The site on this STAS/SEC14 domain-containing protein poses a mixed chemical problem. Hydrophobic side chains lie among acidic residues, an arginine and loop backbone, so a binder has to cover nonpolar surface without stranding polar groups. The binder here is a nanobody, and both chains are numbered sequentially. All structures and binding outcomes are computed predictions, unsupported by experiment.

Target sequence: MSNSIYHDEYGTISHDGGVGLLELTWSPATDHISEADFKALMARFAQTAEQVPTKYVVVDARDLHHRPDADFDGWYDSNVTPCFDRAGVAKLAVLMRPAEAAEAEPSPEGPATFPTAYFDSMQSVRDWLRTG

Starting nanobody: QVQLVESGGGLVQAGGSLRLSCAASGFTSSSFVVAWFRRAPGKEREFVAAIIRLGGATFYTDSVKGRFTISRDHAKNTVSLQMNSLRPEDTAVYYCAADNLLLPSRSAEEYDYWGQGTRVTVSA

Here is the predicted structure of the unmutated complex.
């Protein structure tokens, strides 16, 4: 059973303790989100993974419209990925709009020890999360 | 100061192959989403393919899946589009586009940086 544990105008963080699933759902309001607020919600999401049992991470980016600053990748590798690694995250899935879905095999991104994969449906996400 | 320059277009018979290149300067292409769009005569630009981040995932419109391959050469700071099994309906001006998006977009207006285009003509 998934429960909302944080909500603001830019997104919702929810958790299903039964399966260890932590999910961030971005909102359309991200069209005008500041870089500081974007990073703040991302950091909160990452820190939450260390505070509740988290094995699987889903980022629902279907409504995400933000353009990051040039330093975002370095910031993410330093501030987000380590939290997921310490939490023992096994898989990260990004849910995106149809026709934007990736054809590449799941693989670690940056310094991550867990694979990331991209999907255009929640059913494909669930299918992937169950394979191991 | 961001610049994109396409090359590799030309005339080819149906079933043939071409490789397009997009040379980037003023940024490291692995830090941007880089996409190819095309515009057939009398039509609007349509999304073809994209590649995200260094070593990143690739994305394709349905009509080119299995025939086109996008790739990145980090040493040359270039993004390439290998086009195989070309068809007359692939005839278009092909444009390289880039922006600091987190995920690729099918909407051309989401990209601020564009090359000049390179013409591809596929004869029957």
């Amino acid at each position: 059973m998934s429960n909302s544990i944080y909500h603001d105008e830019y997104g919702t963080i929810s958790h299903d303790g039964g399966v260890g699933l932590l999910e961030l759902t971005w909102s359309p309001a991200t069209d005008h989100i500041s870089e500081a607020d974007f990073k703040a919600l991302m950091a909160r999401f990452a820190q939450t993974a260390e505070q509740v049992p988290t094995k699987y991470v889903v980022v629902d980016a279907r409504d995400l419209h933000h353009r990051p600053d040039a330093d975002f990748d370095g910031w993410y590798d330093s501030n987000v990925t380590p939290c997921f690694d310490r939490a023992g995250v096994a898989k990260l899935a990004v849910l995106m709009r149809p026709a934007e879905a990736a054809e590449a095999e799941p693989s670690p991104e940056g310094p991550a020890t867990f694979p990331t994969a991209y999907f255009d449906s929640m059913q494909s996400v669930r299918d992937w999360l169950r394979t191991g | 100061q961001v610049q994109l320059v396409e090359s590799g277009g030309g005339l080819v018979q149906a079933g043939g192959s071409l490789r397009l290149s997009c040379a980037a300067s003023g940024f490291t292409s692995s830090s941007f989403v880089v996409a190819w769009f095309r515009r057939a005569p009398g039509k609007e630009r349509e999304f073809v393919a994209a590649i995200i981040r260094l070593g990143g995932a690739t994305f394709y419109t349905d009509s080119v899946k299995g025939r086109f391959t996008i790739s990145r050469d980090h040493a040359k700071n270039t993004v390439s589009l290998q086009m195989n099994s070309l068809r007359p309906e692939d005839t278009a001006v092909y444009y390289c586009a880039a922006d600091n998006l987190l995920l690729p977009s099918r909407s051309a207006e989401e990209y601020d940086y564009w090359g000049q285009g390179t013409r591809v003509t596929v004869s029957a």

In the starting model, the binder's CDR3 loop sets Leu102 against target Phe38, Leu64, Pro68 and Phe72, and Leu103 against target Met96 and Tyr118. Binder Asp99 and Glu110 form salt bridges with target Arg67, while Arg53 in CDR2 pairs with target Asp73.

## Mutant 1: positions 101 and 103

Relative to the starting design, changing leucine 101 to valine and leucine 103 to tyrosine gives a far poorer predicted binder. The two CDR3 leucines rest on target Arg67 and on Met96 and Tyr118, respectively, but the mutant cannot be placed reliably. A larger, more polar tyrosine may fit badly, although neither edit is tested alone.

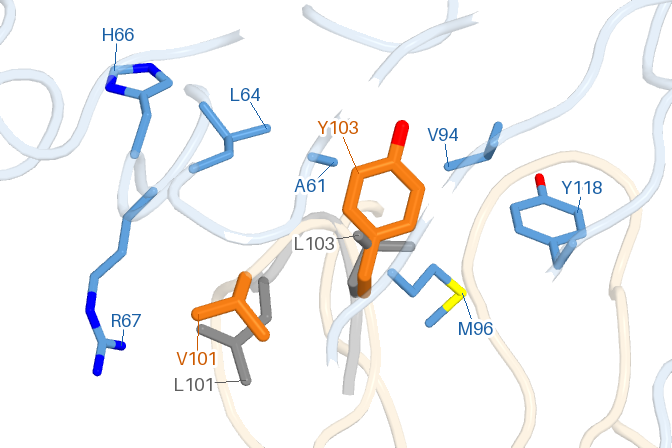
Leucine 101 to valine and leucine 103 to tyrosine near target Arg67, Met96 and Tyr118, with old side chains gray, new ones orange and target residues blue. These views use one predicted model apiece and draw its polar contacts as dashes; some don't hold up in repeat predictions, and the text doesn't count them.

## Mutant 2: positions 52 and 55

For isoleucine 52 to threonine with glycine 55 to histidine, the computed outcome is positive for binding, and both CDR2 edits are carried forward. Position 52 gives up its contact with target Tyr118. Where glycine has no steady partner, His55 hydrogen-bonds to target Asp77 and lies against Glu109 and Gly110. Binder Ser31 and Leu54 gain contacts with target Ala70 and Asp73, and binder Arg53 bonds to the backbone of target Asp69. The added contacts plausibly outweigh the loss, but the credit belongs to the pair.

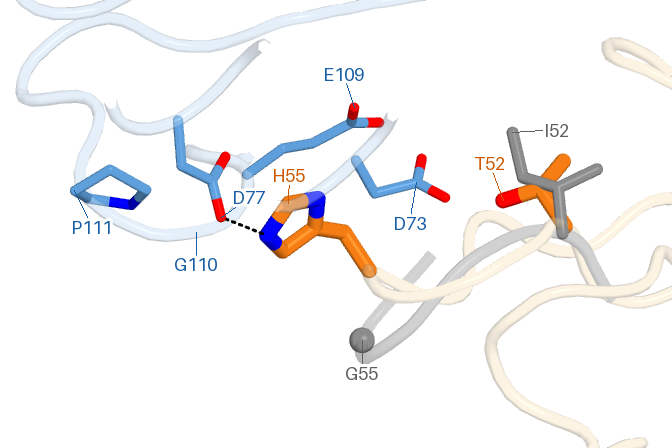
Isoleucine 52 to threonine and glycine 55 to histidine near target Asp77, Glu109 and Gly110, with the old binder overlaid on the new pose.

## Mutant 3: position 53

Changing arginine 53 to serine in CDR2 strongly disfavors predicted binding. Serine hydrogen-bonds to target Asp73 but loses arginine's salt bridge there and its bond to the Asp69 backbone. The binder shifts, and new contacts from its Ser31 and Leu54 do not compensate. Arginine's charge and reach appear to matter beside this acidic stretch.

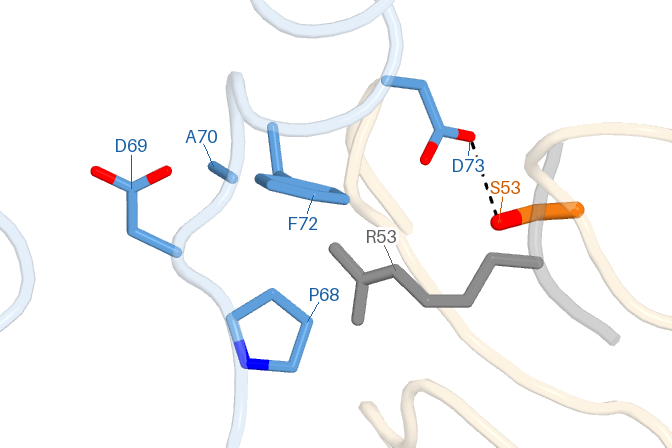
Arginine 53 to serine near target Asp69 and Asp73.

## Mutant 4: positions 31, 54, 58 and 102

Together, serine 31 to tyrosine, leucine 54 to asparagine, threonine 58 to valine and leucine 102 to phenylalanine are expected to impair binding severely. Phe102 keeps leucine's partners, Tyr31 trades target Ala70 for Asp73, and Val58 adds a backbone hydrogen bond with target Glu103. However, Asn54 only grazes target Asp73, and binder Arg53, His55 and Asn100 each lose a hydrogen bond. That weakened polar network may explain the result.

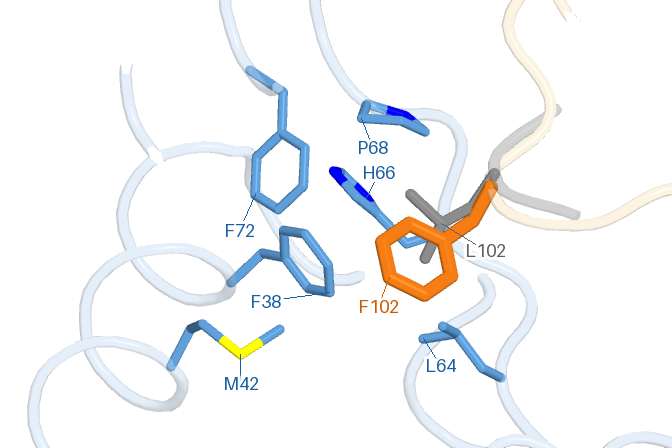
Leucine 102 to phenylalanine among target Phe38, Leu64, Pro68 and Phe72.

## Mutant 5: positions 31 and 58

Relative to the best design so far, serine 31 to isoleucine with threonine 58 to isoleucine makes a poorer predicted binder. Position 31 in CDR1 loses target Ala70, while position 58 remains peripheral. Binder Phe32 gains contacts with target Pro68 through Ala70, but this apparently fails to offset losses that include the bond from binder Arg53 to target Asp69.

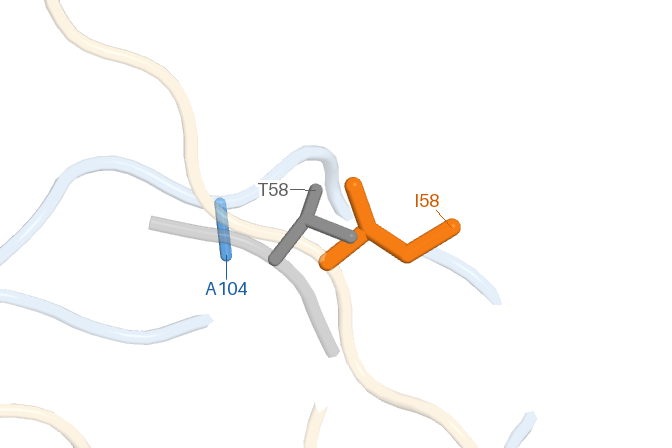
Threonine 58 to isoleucine near target Ala104.

## Mutant 6: position 101

For leucine 101 to glycine, the computed effect on binding is positive, and the edit is kept. Either residue only brushes the target loop around Arg67. The gains arise elsewhere: binder Arg53 bonds to the backbone of target Pro68 and binder Asp112 forms a salt bridge with target Arg67, although binder Leu102 loses target Leu64. Glycine's small size or flexibility may let CDR3 settle more favorably.

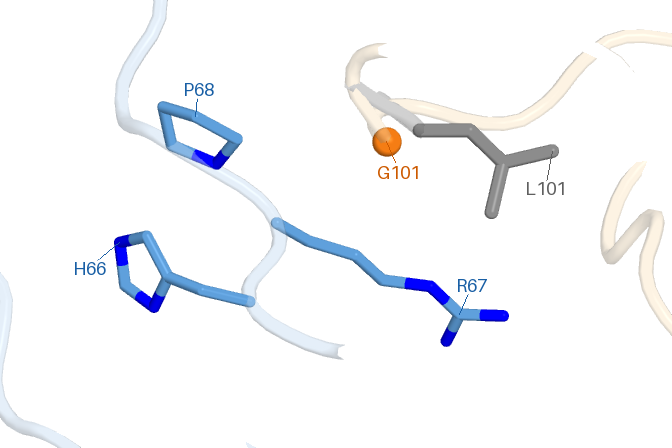
Leucine 101 to glycine beside target His66, Arg67 and Pro68.

## Mutant 7: positions 53, 54, 103 and 110

Combining arginine 53 to phenylalanine, leucine 54 to isoleucine, leucine 103 to tryptophan and glutamate 110 to aspartate strongly disfavors modelled binding. No dependable pose emerges. Beforehand, binder positions 53 and 54 engage target Asp73, 103 covers Val94, Met96 and Tyr118, and 110 bonds to Arg67. Lost charge at 53 and crowding at 103 are both plausible causes.

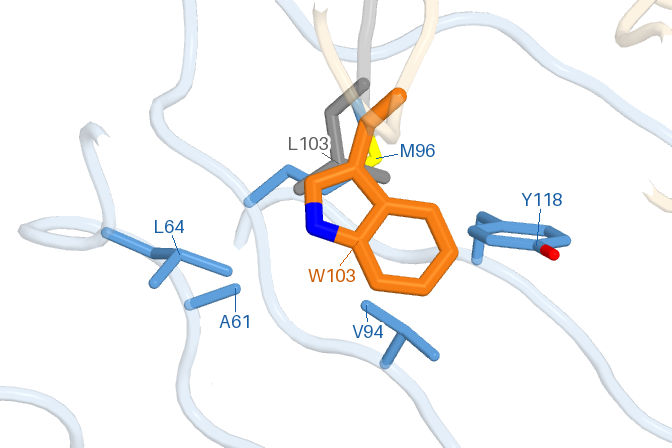
Leucine 103 to tryptophan near target Val94, Met96 and Tyr118.

## Mutant 8: positions 53, 55, 101 and 106

Arginine 53 to lysine, histidine 55 to arginine, glycine 101 to histidine and arginine 106 to histidine are together predicted to impair binding greatly. The edits replace the partners of target Asp73, Asp77 and Glu100 and restore bulk at binder position 101. Lysine keeps the charge without arginine's broad hydrogen-bonding group, but the mutant's placement is too uncertain to identify a cause.

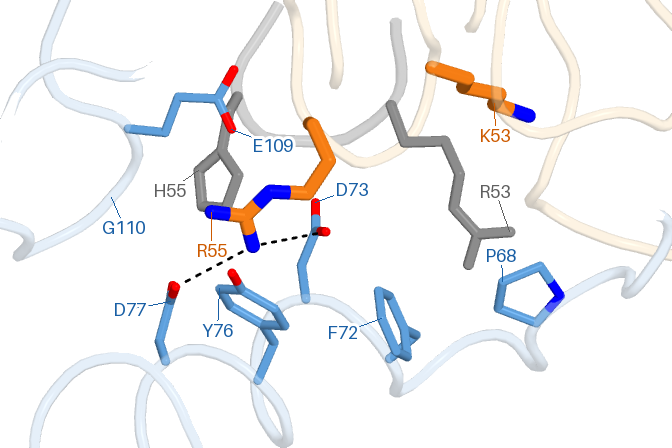
Arginine 53 to lysine and histidine 55 to arginine near target Asp73, Asp77 and Glu109.

## Mutant 9: positions 32, 56, 101 and 107

Against the best design so far, phenylalanine 32 to tyrosine, glycine 56 to aspartate, glycine 101 to leucine and serine 107 to arginine yield a much poorer predicted binder. None of these positions grips the target before or after. Despite some new CDR3 contacts, binder Arg53 loses its bonds to the backbone of target Pro68 and Asp69. Undoing the favorable glycine at 101 probably contributes.

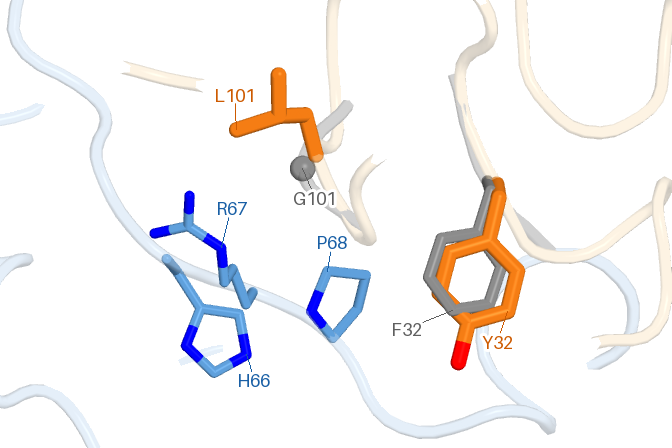
Glycine 101 to leucine and phenylalanine 32 to tyrosine, with target His66, Arg67 and Pro68.

## Mutant 10: positions 31, 53, 58 and 106

For serine 31 to phenylalanine, arginine 53 to valine, threonine 58 to isoleucine and arginine 106 to histidine, the computed outcome is strongly negative for binding. The complex cannot be modelled with confidence. The original serine touches target Ala70, the threonine is marginal, and the arginines pair with target Asp73 and Glu100. Valine cannot supply the polar bonds of binder Arg53, making it a likely but unproven cause.

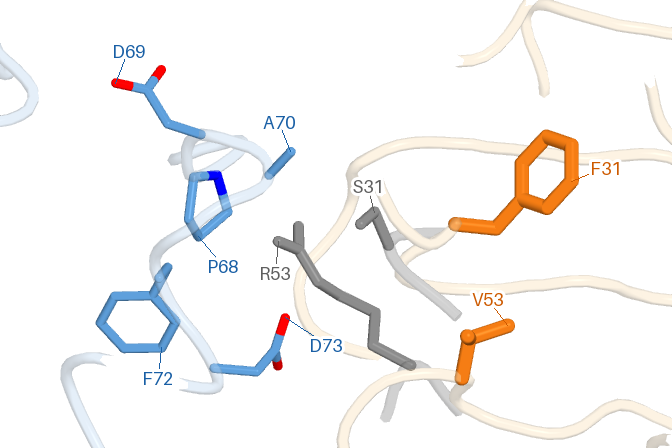
Arginine 53 to valine and serine 31 to phenylalanine near target Ala70 and Asp73, with the mutant overlaid on the earlier pose.

## Mutant 11: positions 53, 59, 103 and 112

Introducing arginine 53 to phenylalanine, phenylalanine 59 to tyrosine, leucine 103 to glycine and aspartate 112 to glycine heavily disfavors predicted binding and leaves no reliable pose. The edits remove salt-bridge partners of target Asp73 and Arg67 and alter side chains covering target Met96 and Tyr118. Polar and hydrophobic contacts may therefore suffer together.

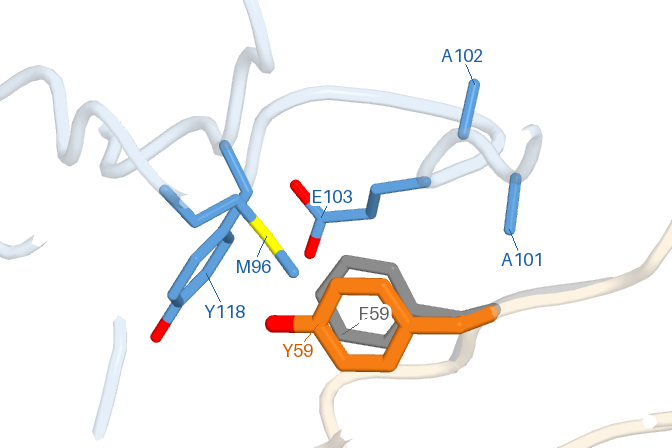
Phenylalanine 59 to tyrosine near target Met96, Ala101 and Tyr118, with the mutant overlaid on the earlier pose.

## Mutant 12: position 106

Arginine 106 to valine is expected to make essentially no difference to binding, and the best design so far stands. This CDR3 position keeps its contact with target Ala99 but loses the salt bridge to Glu100. That bridge seems to contribute little, as is common when water competes for charged groups.

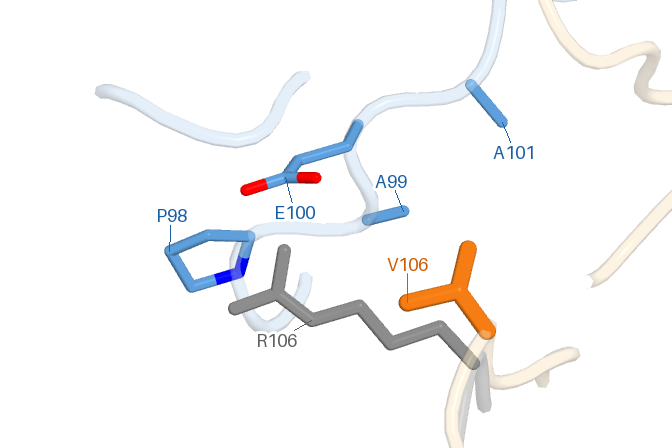
Arginine 106 to valine beside target Ala99 and Glu100.

## Mutant 13: position 102

Relative to the best design so far, leucine 102 to isoleucine gives a poorer predicted binder. Isoleucine retains target Phe38 and Pro68 but no longer reaches Phe72, and binder Arg53 loses its bond to target Pro68. Because the two side chains are isomers, shape probably matters here as well as hydrophobicity.

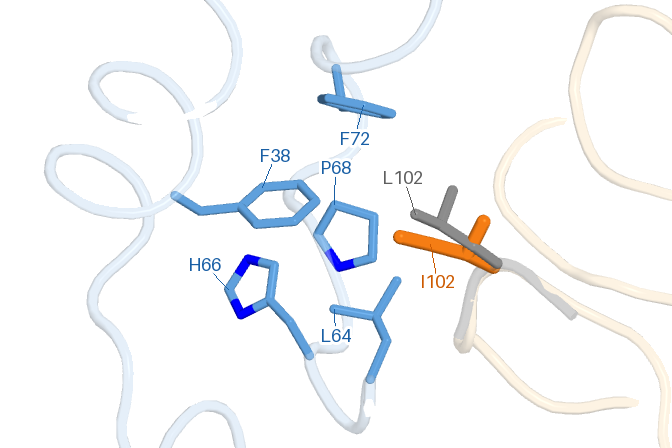
Leucine 102 to isoleucine among target Phe38, Pro68 and Phe72.

## Mutant 14: positions 32, 100, 106 and 112

For phenylalanine 32 to tyrosine, asparagine 100 to serine, arginine 106 to valine and aspartate 112 to asparagine, the computed outcome is positive for binding, and all four are kept. Position 32 still has no steady partner, and Val106 retains target Ala99 while losing Glu100. Binder positions 100 and 112 largely release target Arg67, which now lies against binder Asp99. These contacts do not readily explain the gain.

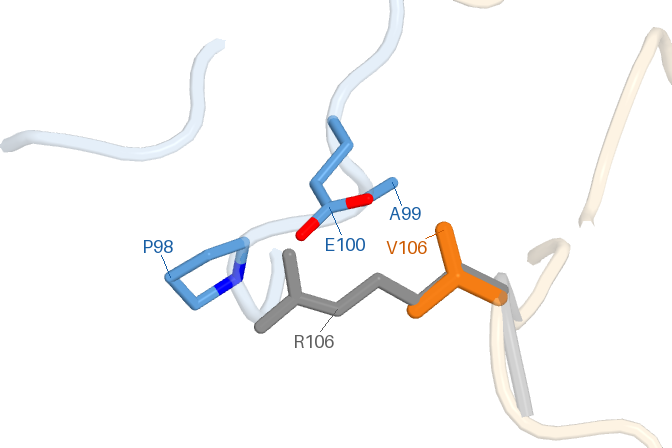
Arginine 106 to valine near target Pro98, Ala99 and Glu100.

## Mutant 15: positions 54 and 104

Leucine 54 to lysine with proline 104 to tryptophan strongly disfavors predicted binding. The original residues contact target Asp73 and Met96, respectively, whereas the mutant has no trustworthy placement. Replacing a compact, rigid proline with tryptophan could distort CDR3, though the lysine may also contribute.

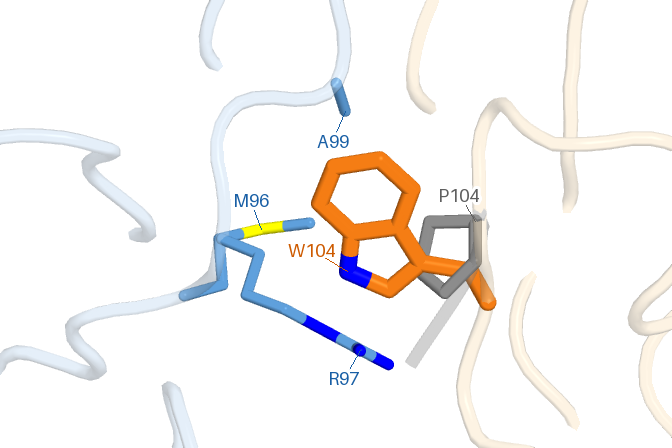
Proline 104 to tryptophan near target Met96, Arg97 and Ala99, with the mutant overlaid on the earlier pose.

## The resulting interface

Mutant 14, which also carries the edits of mutants 2 and 6, is the best design overall. It is predicted to bind far better than the start, with a confidently modelled interface.

Final sequence: QVQLVESGGGLVQAGGSLRLSCAASGFTSSSYVVAWFRRAPGKEREFVAAITRLHGATFYTDSVKGRFTISRDHAKNTVSLQMNSLRPEDTAVYYCAADSGLLPSVSAEEYNYWGQGTRVTVSA

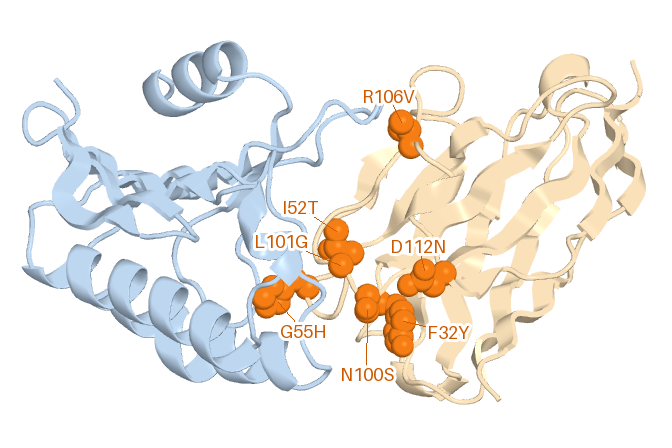
The final complex, with the target pale blue, the binder pale orange and side chains that differ from the start as orange spheres.

The predictions favor a binder with well-fitted hydrophobic side chains: leucine at 102 for target Phe38, Pro68 and Phe72, and binder Phe59, Leu103 and Pro104 for the surface around target Met96 and Tyr118. On the polar side, they favor arginine at 53, which links target Asp73 to the Pro68 and Asp69 backbone. The best model also has histidine at 55 bonding to target Asp77 and Glu109, and acids at 99 and 110 pairing with target Arg67. Glycine is preferred to leucine at binder position 101, while 106 accepts arginine or valine.

The predictions argue against replacing binder Arg53 or putting isoleucine at 102. Large aromatics at 103 and 104 also look best avoided, although that evidence comes only from combined edits.